# Side-chain replacements in a minibinder for the helicase HrpB

The target was the ATP-dependent helicase HrpB from Methylobacterium, possibly a single domain of it.

Target sequence: MRDASAQELLLLSALQQCRIELAAARGDEAERAATRRDLEAARHREEALQLELVRERERTEAVRLVLQALLMSLWRFGLRRRLFRSRIARLGRETPDEGPQSARHPVLLAEARRVLGVMVRPDPEA

Starting binder sequence: MSKEERYREIFEANADYLEEAVEYLNKKSPNARYALRPKEPGNPFARVLYQIKPDGTEEPLIALEMDPADGGKLRAYNFEQGEEIVIEED

Backbone model:
């Protein structure tokens, strides 16, 4: 009779210990899963940063190419606007439409428009 | 006005034009720095466009020159491609 009561208490204690150990194991698993998610997120951020570096390099190159097109399109009374536009159009056709290199397109066009807007001296486009 | 004085005025107008454009692009282009400088001290007929690297190193990109003895023709030389381009009048 007392043995049956003592056995119940031992079983209840063992059950309590199993529940504690199971809760700890579930906590450990959650921490490992969170760590894996953090690692994956860091890898995706690294990849995104690498692509943005390429895009930024292409934007800088576009500015350089516009300056070169400007210099090669000069005339003693100003910018030869038709020749300049033709050089910019060629650079646009040579630039990929997709991928990180395509970041050159909007900068190429924006900077070319600024050149055309800043150059207020007469254009001998006759 | 002398012929040489006329050619100097023409080249200075082109150089001023370039300086204004370079200054504007430098102001608006956060990752690019450029400078237009005389090829030689006191040379009124030659300018060189330099690219200024982040470490302060200056690399020549293009030289713009006028030859007053050759009818005031403008010439550009591309240092990266090793090309000379004669900028035609008219």
């Amino acid at each position: 009779m007392r043995d049956a009561s003592a056995q119940e208490l031992l079983l209840l204690s063992a059950l309590q210990q199993c529940r504690i150990e199971l809760a700890a194991a579930r906590g450990d698993e959650a921490e490992r899963a969170a760590t894996r998610r953090d690692l994956e997120a860091a890898r995706h951020r690294e990849e995104a940063l690498q692509l943005e570096l390429v895009r930024e390099r292409e934007r800088t190159e576009a500015v350089r190419l516009v300056l070169q097109a400007l210099l090669m399109s000069l005339w003693r009374f100003g910018l030869r606007r038709r020749l300049f536009r033709s050089r910019i159009a060629r650079l646009g056709r040579e630039t990929p439409d997709e991928g990180p290199q395509s970041a050159r397109h909007p900068v190429l066009l924006a900077e070319a428009r600024r050149v055309l807007g800043v150059m207020v001296r007469p254009d001998p486009e006759a | 006005m002398s012929k040489e004085e006329r050619y100097r005025e023409i080249f200075e107008a082109n150089a001023d034009y370039l300086e204004e454009a370079v200054e504007y692009l430098n102001k608006k282009s956060p990752n690019a720095r450029y400078a237009l400088r005389p090829k030689e001290p006191g040379n009124p007929f030659a300018r060189v466009l330099y690219q200024i690297k982040p470490d302060g190193t200056e690399e020549p990109l293009i030289a713009l020159e006028m030859d007053p003895a050759d009818g005031g023709k403008l010439r550009a030389y591309n240092f990266e491609q090793g090309e000379e381009i004669v900028i035609e009048e008219d």

Every structure and binding effect described here was computed, and none was measured.

## Ala32Lys

Replacing Ala32, in a binder loop, with a long, positively charged lysine probably made the design rank worse. Neither version had a reliable predicted placement on the target, so contacts could not explain the difference. The starting design remained the template, the best design so far and the basis for the next variant.

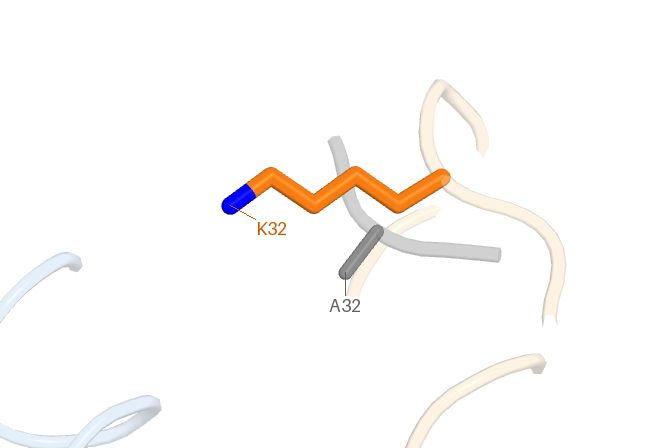
Ala32Lys, with the old binder laid onto the new pose and no target residue near enough to draw; close-ups show the old side chain in gray, the new in orange and target residues in blue. Here and below, any dashes link polar atoms that lie close in one sampled model; the text follows the consensus of the predictions, so the two can differ.

## Ala32Ser

Serine at the same loop position ranked worse. It added only a hydroxyl group, but the complex was still too uncertain to say why that mattered. Alanine stayed.

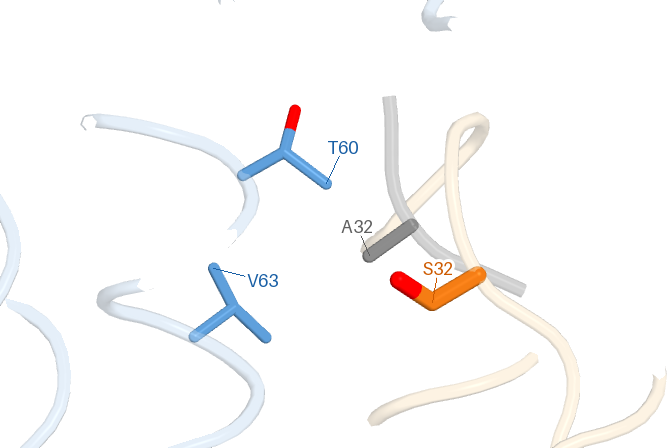
Ala32Ser, with target Thr60 and Val63.

## Asn14Pro

The modelled interaction got weaker with Asn14Pro, in the binder's first helix. Proline lacks a backbone amide hydrogen and may have disturbed the helix, though there was no dependable pose to check this against.

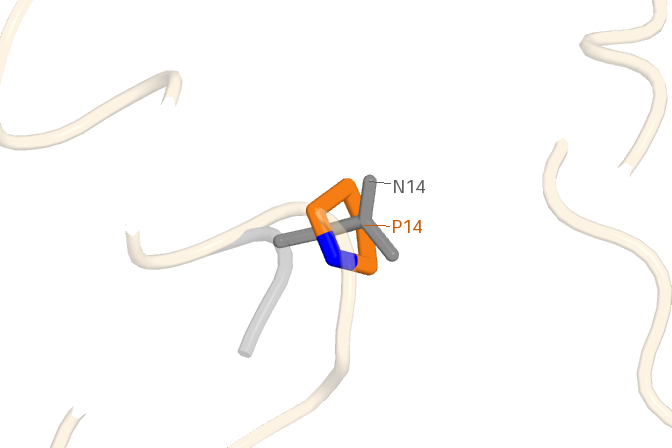
Asn14Pro, with the old binder laid onto the new pose and no target residue close enough to show.

## Tyr17Ile

This variant, also in the first helix, ranked below the template. An aromatic ring gave way to a smaller, branched side chain, but with the binding mode unresolved, no particular contact could be blamed.

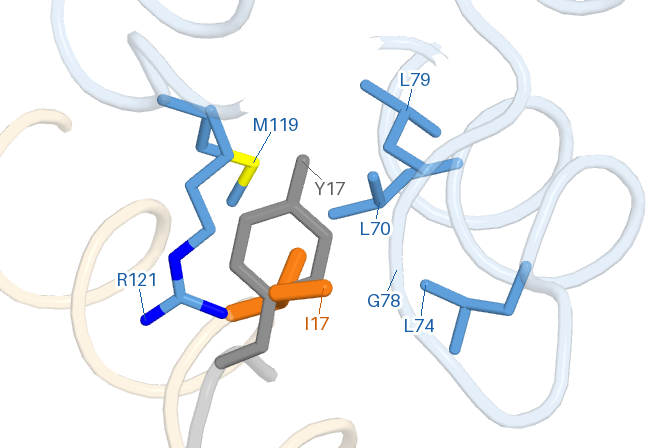
Tyr17Ile, with target residues including Leu70, Leu74 and Leu79.

## Leu49Met

Methionine in place of Leu49, on the binder's second strand, ranked worse. The side chain stayed hydrophobic and became more flexible. Again, no trustworthy interface was available to explain the result.

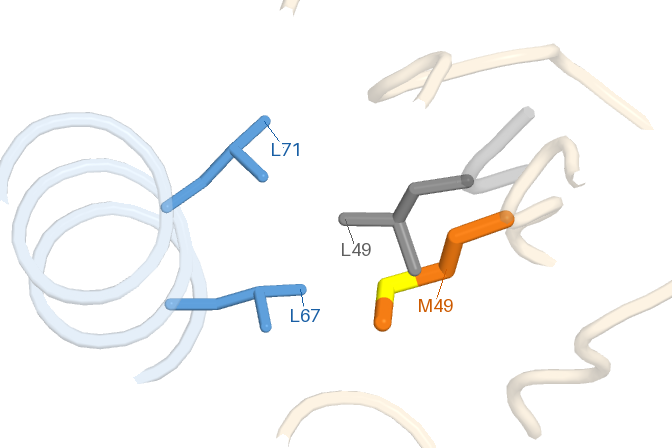
Leu49Met, near target Leu67 and Leu71.

## Leu25Val

Shortening Leu25 to valine in the first helix left the ranking about the same. The binder still had no settled position on the target, and the starting design remained the template.

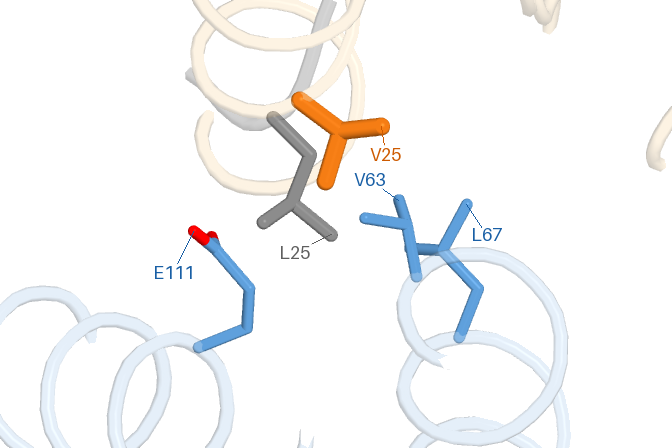
Leu25Val, with target Val63, Leu67 and Glu111.

## Tyr34Phe

With Tyr34Phe, on the binder's first strand, the design ranked far better. A credible pose emerged, in which Phe34 lay against Val63, Arg64 and Leu67 of a target helix.

The replacement removed only a hydroxyl group. Burying a hydroxyl without a hydrogen-bond partner is costly, so a plain ring probably suited this largely hydrophobic patch better. This variant became the template.

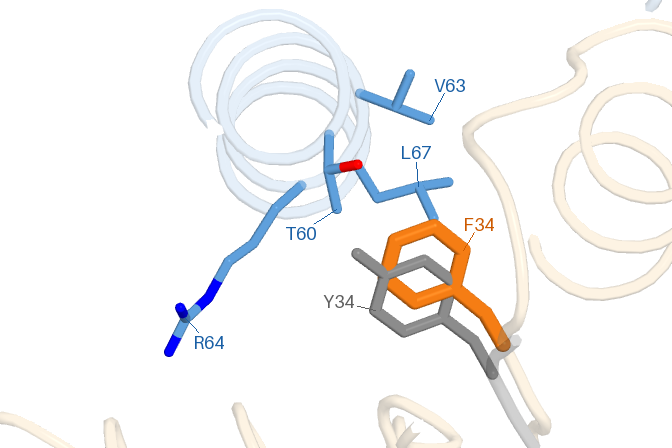
Tyr34Phe, with target Thr60, Val63, Arg64 and Leu67.

## Leu18Arg

Arginine at position 18 of the first helix ranked far worse. Leu18 had nestled against target Leu70 and Leu71, and with arginine the binder no longer had a reliable placement. A charge among those leucines was probably hard to accommodate. Leucine stayed.

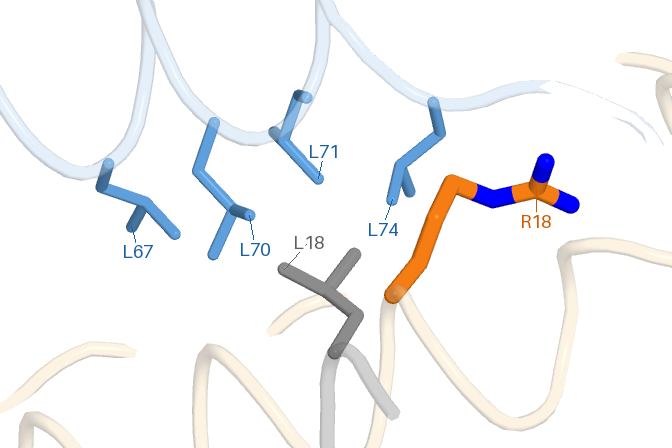
Leu18Arg, with target Leu67, Leu70, Leu71 and Leu74.

## Ile10Gln

The predicted interaction got stronger when Ile10, in the first helix, became glutamine. Isoleucine had simply rested against Arg76 in a target loop. Glutamine kept that contact, hydrogen-bonded to the arginine and also reached target Phe77.

Nearby, binder Tyr7 met target Arg76, binder Asn14 bonded to that residue's backbone, and binder Glu89 touched target Trp75. Binder Leu64 lost contact with target Leu71. A polar amide seemed better suited to this loop than a purely hydrophobic side chain, and Gln10 joined Phe34 in the template.

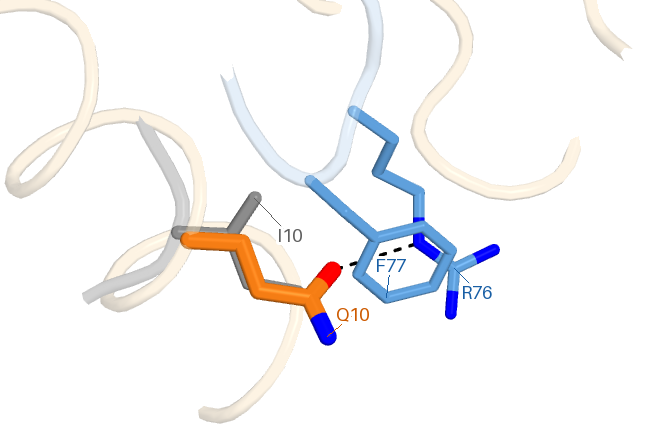
Ile10Gln, beside target Arg76 and Phe77.

## Glu88Arg

Reversing the charge at position 88, near the binder's C-terminus, made the modelled interaction much weaker. The backbone of Glu88 had hydrogen-bonded to target Arg80, whereas Arg88 only grazed target Trp75 and Arg76. Binder Tyr7 and Gln10 lost, respectively, their packing and hydrogen bond with target Arg76, and binder Tyr17 left target Leu70.

Because the original bond came from the backbone, the side chain's effect was probably indirect, perhaps through repulsion from the target's arginines. Glutamate was retained.

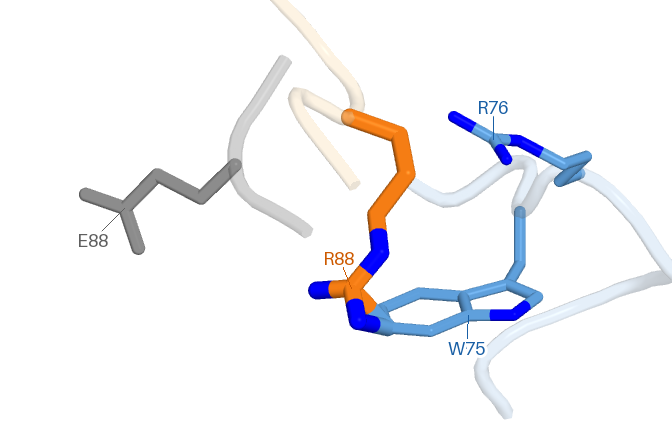
Glu88Arg, with the old binder laid onto the new pose and target Trp75 and Arg76 drawn.

## Phe34Gln

Glutamine at strand position 34 ranked far below the template. Of the target residues the ring had covered, it kept Leu67 but gave up Val63 and Arg64. Binder Tyr7 and Gln10 also came away from target Arg76, and new contacts from binder Ala32, Leu64 and Ile87 did not compensate.

Both tyrosine and glutamine had now fared much worse than phenylalanine, suggesting that the site favored a large side chain with no polar group.

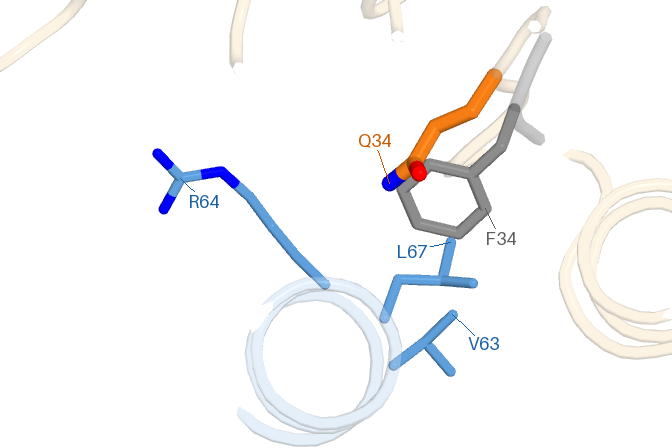
Phe34Gln, with target Val63, Arg64 and Leu67.

## Leu25Lys

The design ranked worse with lysine at helix position 25. Leucine had touched target Leu67, Glu111, Arg114 and Val115. Lysine kept Leu67, added Val63 and formed a salt bridge with Glu111, but lost Arg114 and Val115.

Farther away, binder Ile87 and Glu88 gained contacts with the target loop while binder Tyr7 and Gln10 lost theirs with target Arg76. The salt bridge apparently did not repay these losses and the cost of placing a charge beside hydrophobic residues. Leu25 stayed.

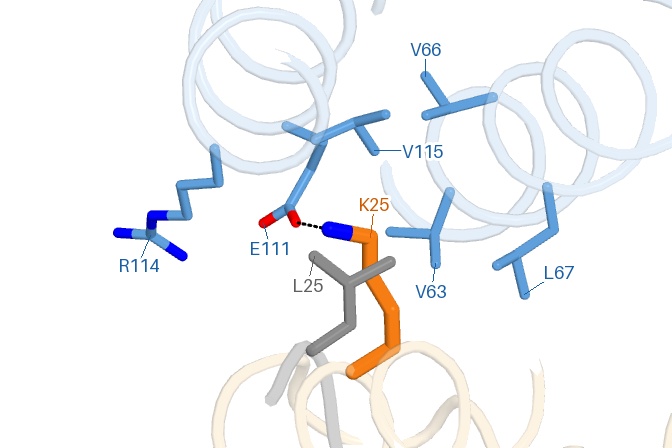
Leu25Lys, with target residues including Val63, Leu67, Glu111 and Val115.

## Ile62Val

Trimming Ile62 to valine, on the binder's third strand, weakened the predicted interaction. Isoleucine had reached target Leu71 and Met72, while valine touched Gln68 and Leu71 and fell short of the methionine. Binder Asn31 also lost a hydrogen bond to target Thr60, although binder Ile87 gained contact with target Leu74. Isoleucine's extra carbon probably filled the space better, and it was kept.

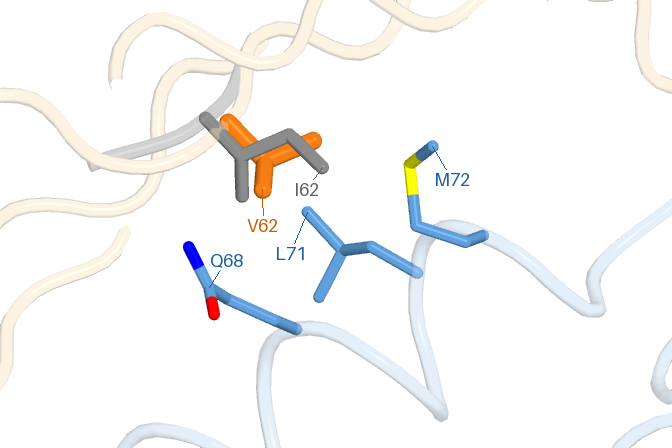
Ile62Val, with target Gln68, Leu71 and Met72.

## Ser29Tyr

Tyrosine in place of Ser29, in the loop after the binder's first helix, ranked better. Serine had offered a hydrogen bond to target Glu111. Tyrosine also made that bond, and its ring packed against target Val63, Val107 and Glu111.

The surroundings adjusted. Binder Lys28 formed a salt bridge with target Glu111, binder Ala32 met target Thr60, and binder Leu25 traded target Val115 for Val63. Binder Glu20 and Tyr24 left target Val118. Adding hydrophobic contact while keeping the hydrogen bond likely explained the gain, and Tyr29 entered the template.

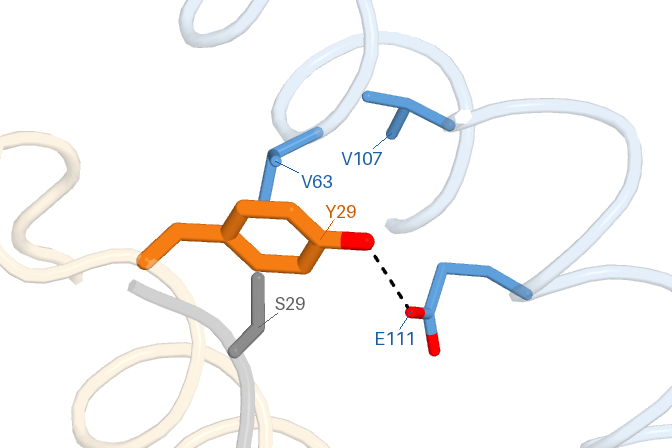
Ser29Tyr, with target Val63, Val107 and Glu111.

## Glu89Gln

Neutralizing Glu89, in the binder's tail, made no real difference to the ranking. Glutamate had only brushed target Trp75 and Arg76, and glutamine made no lasting contact. Binder Glu88 picked up Trp75 and a salt bridge with Arg76, while binder Gln10 stopped packing against that arginine. Position 89 appeared peripheral, and the template was unchanged.

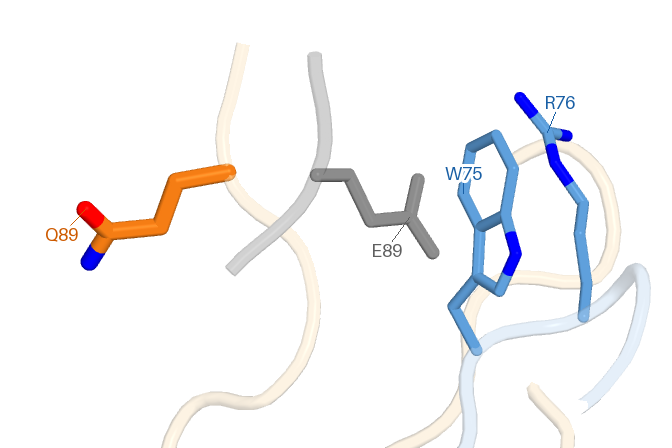
Glu89Gln, with target Trp75 and Arg76.

## Ile87Thr

Threonine at tail position 87 ranked level with the template. Isoleucine had made only glancing contact with the target loop. Threonine packed against target Leu74 and hydrogen-bonded to its backbone, while its own backbone bonded to target Arg80. Binder Ala76 gained target Met72, and binder Leu64 lost target Leu71.

The new bonds may merely have replaced bonds to water. The replacement was not carried forward.

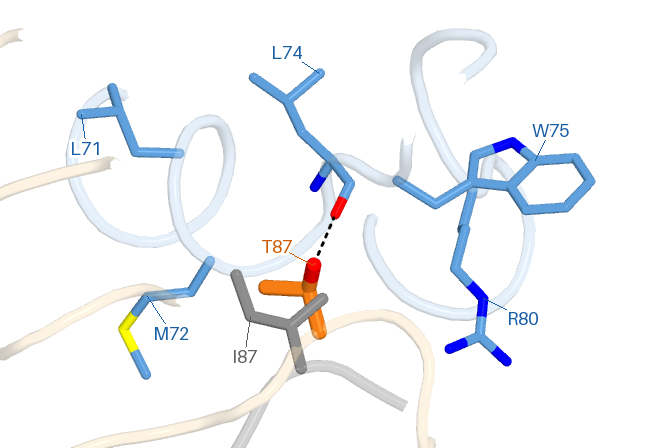
Ile87Thr, with target residues including Leu74, Trp75 and Arg80.

## Tyr29Val

The modelled interaction got far weaker with valine at loop position 29. It still touched target Val63, but lost Val107 and both the packing and the hydrogen bond with Glu111. Binder Asn31 lost its bond to target Glu56, binder Ala32 left target Val63, and binder Ile62 left target Gln68.

Serine had supplied a hydrogen bond and valine some hydrophobic contact, but tyrosine supplied both, with greater reach. That combination was probably why it ranked highest, and it stayed.

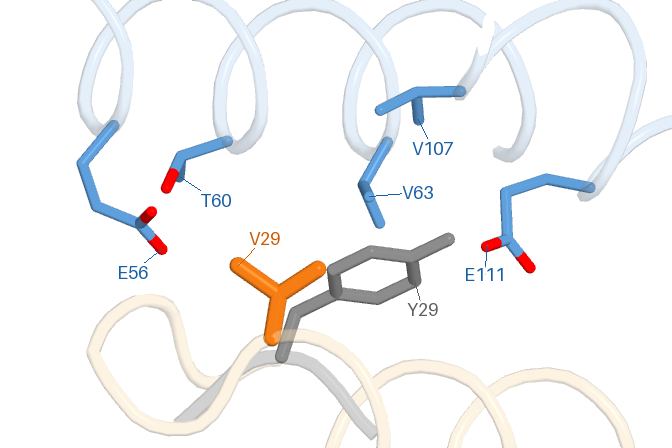
Tyr29Val, with target residues including Val63, Val107 and Glu111.

## Val22Arg

Replacing Val22 with arginine in the first helix ranked far worse. Valine had sat against target Leu67, and the variant could no longer be placed reliably on the target. As at position 18, a long, charged side chain probably fitted poorly in a close hydrophobic contact. Valine was retained.

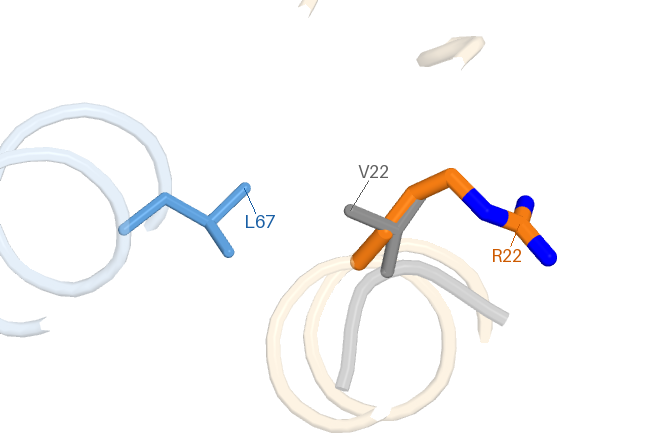
Val22Arg, with the variant laid onto the earlier design's pose and target Leu67 drawn.

## Gln51Glu

The ranking was essentially unchanged by Gln51Glu, on the binder's second strand. Glutamine had made only fleeting contact with target Thr60 and Arg64. Glutamate formed a salt bridge with that arginine, while binder Leu64 lost target Leu71. The bridge may have offered little net benefit, as is common for charge pairs near water, and Gln51 stayed.

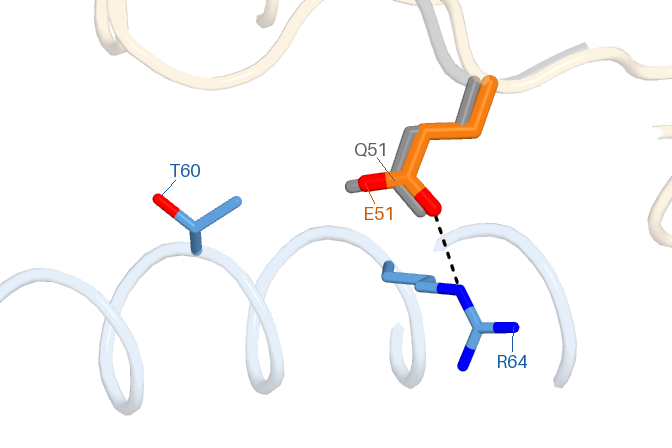
Gln51Glu, with target Thr60 and Arg64.

## The final design

The best design carried Tyr34Phe, Ile10Gln and Ser29Tyr. It ranked far better than the start and had a well-defined predicted interface.

Final binder sequence: MSKEERYREQFEANADYLEEAVEYLNKKYPNARFALRPKEPGNPFARVLYQIKPDGTEEPLIALEMDPADGGKLRAYNFEQGEEIVIEED

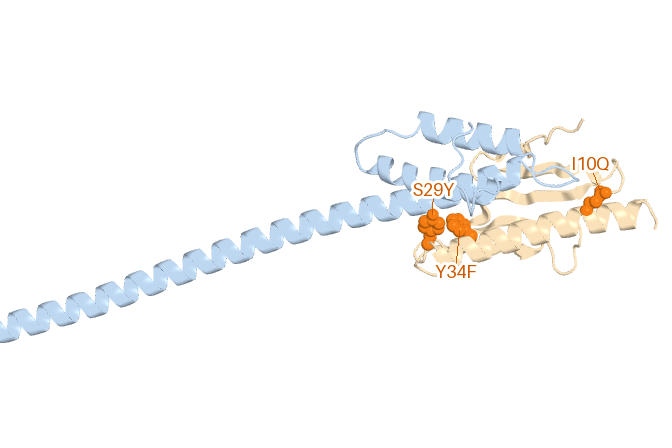
The whole final complex, with the target in pale blue, the binder in pale orange and side chains that differ from the start as orange spheres.

## What the predictions favor against HrpB

The predictions favored nonpolar side chains over the target's hydrophobic strip of Val63, Leu67, Leu70, Leu71 and Met72. On the binder, that meant phenylalanine at 34, leucine at 18 and 25, valine at 22 and isoleucine at 62. Leu49 and Tyr17 also lay on this strip, although their replacements were tested before any reliable pose existed.

At either end, side chains that could both pack and hydrogen-bond were preferred. Binder Tyr29 covered target Val63 and Val107 while bonding to Glu111. Binder Gln10 lay against target Arg76 and Phe77, with neighboring binder Asn14 bonding to the target loop's backbone.

The models argued against positive charges at binder positions 18, 22, 25 and 88, polar groups at 34, and shorter side chains at 29 and 62. Extra hydrogen bonds at 87 and a salt bridge at 51 brought no predicted gain, so a new polar contact alone was not reason enough to keep a replacement.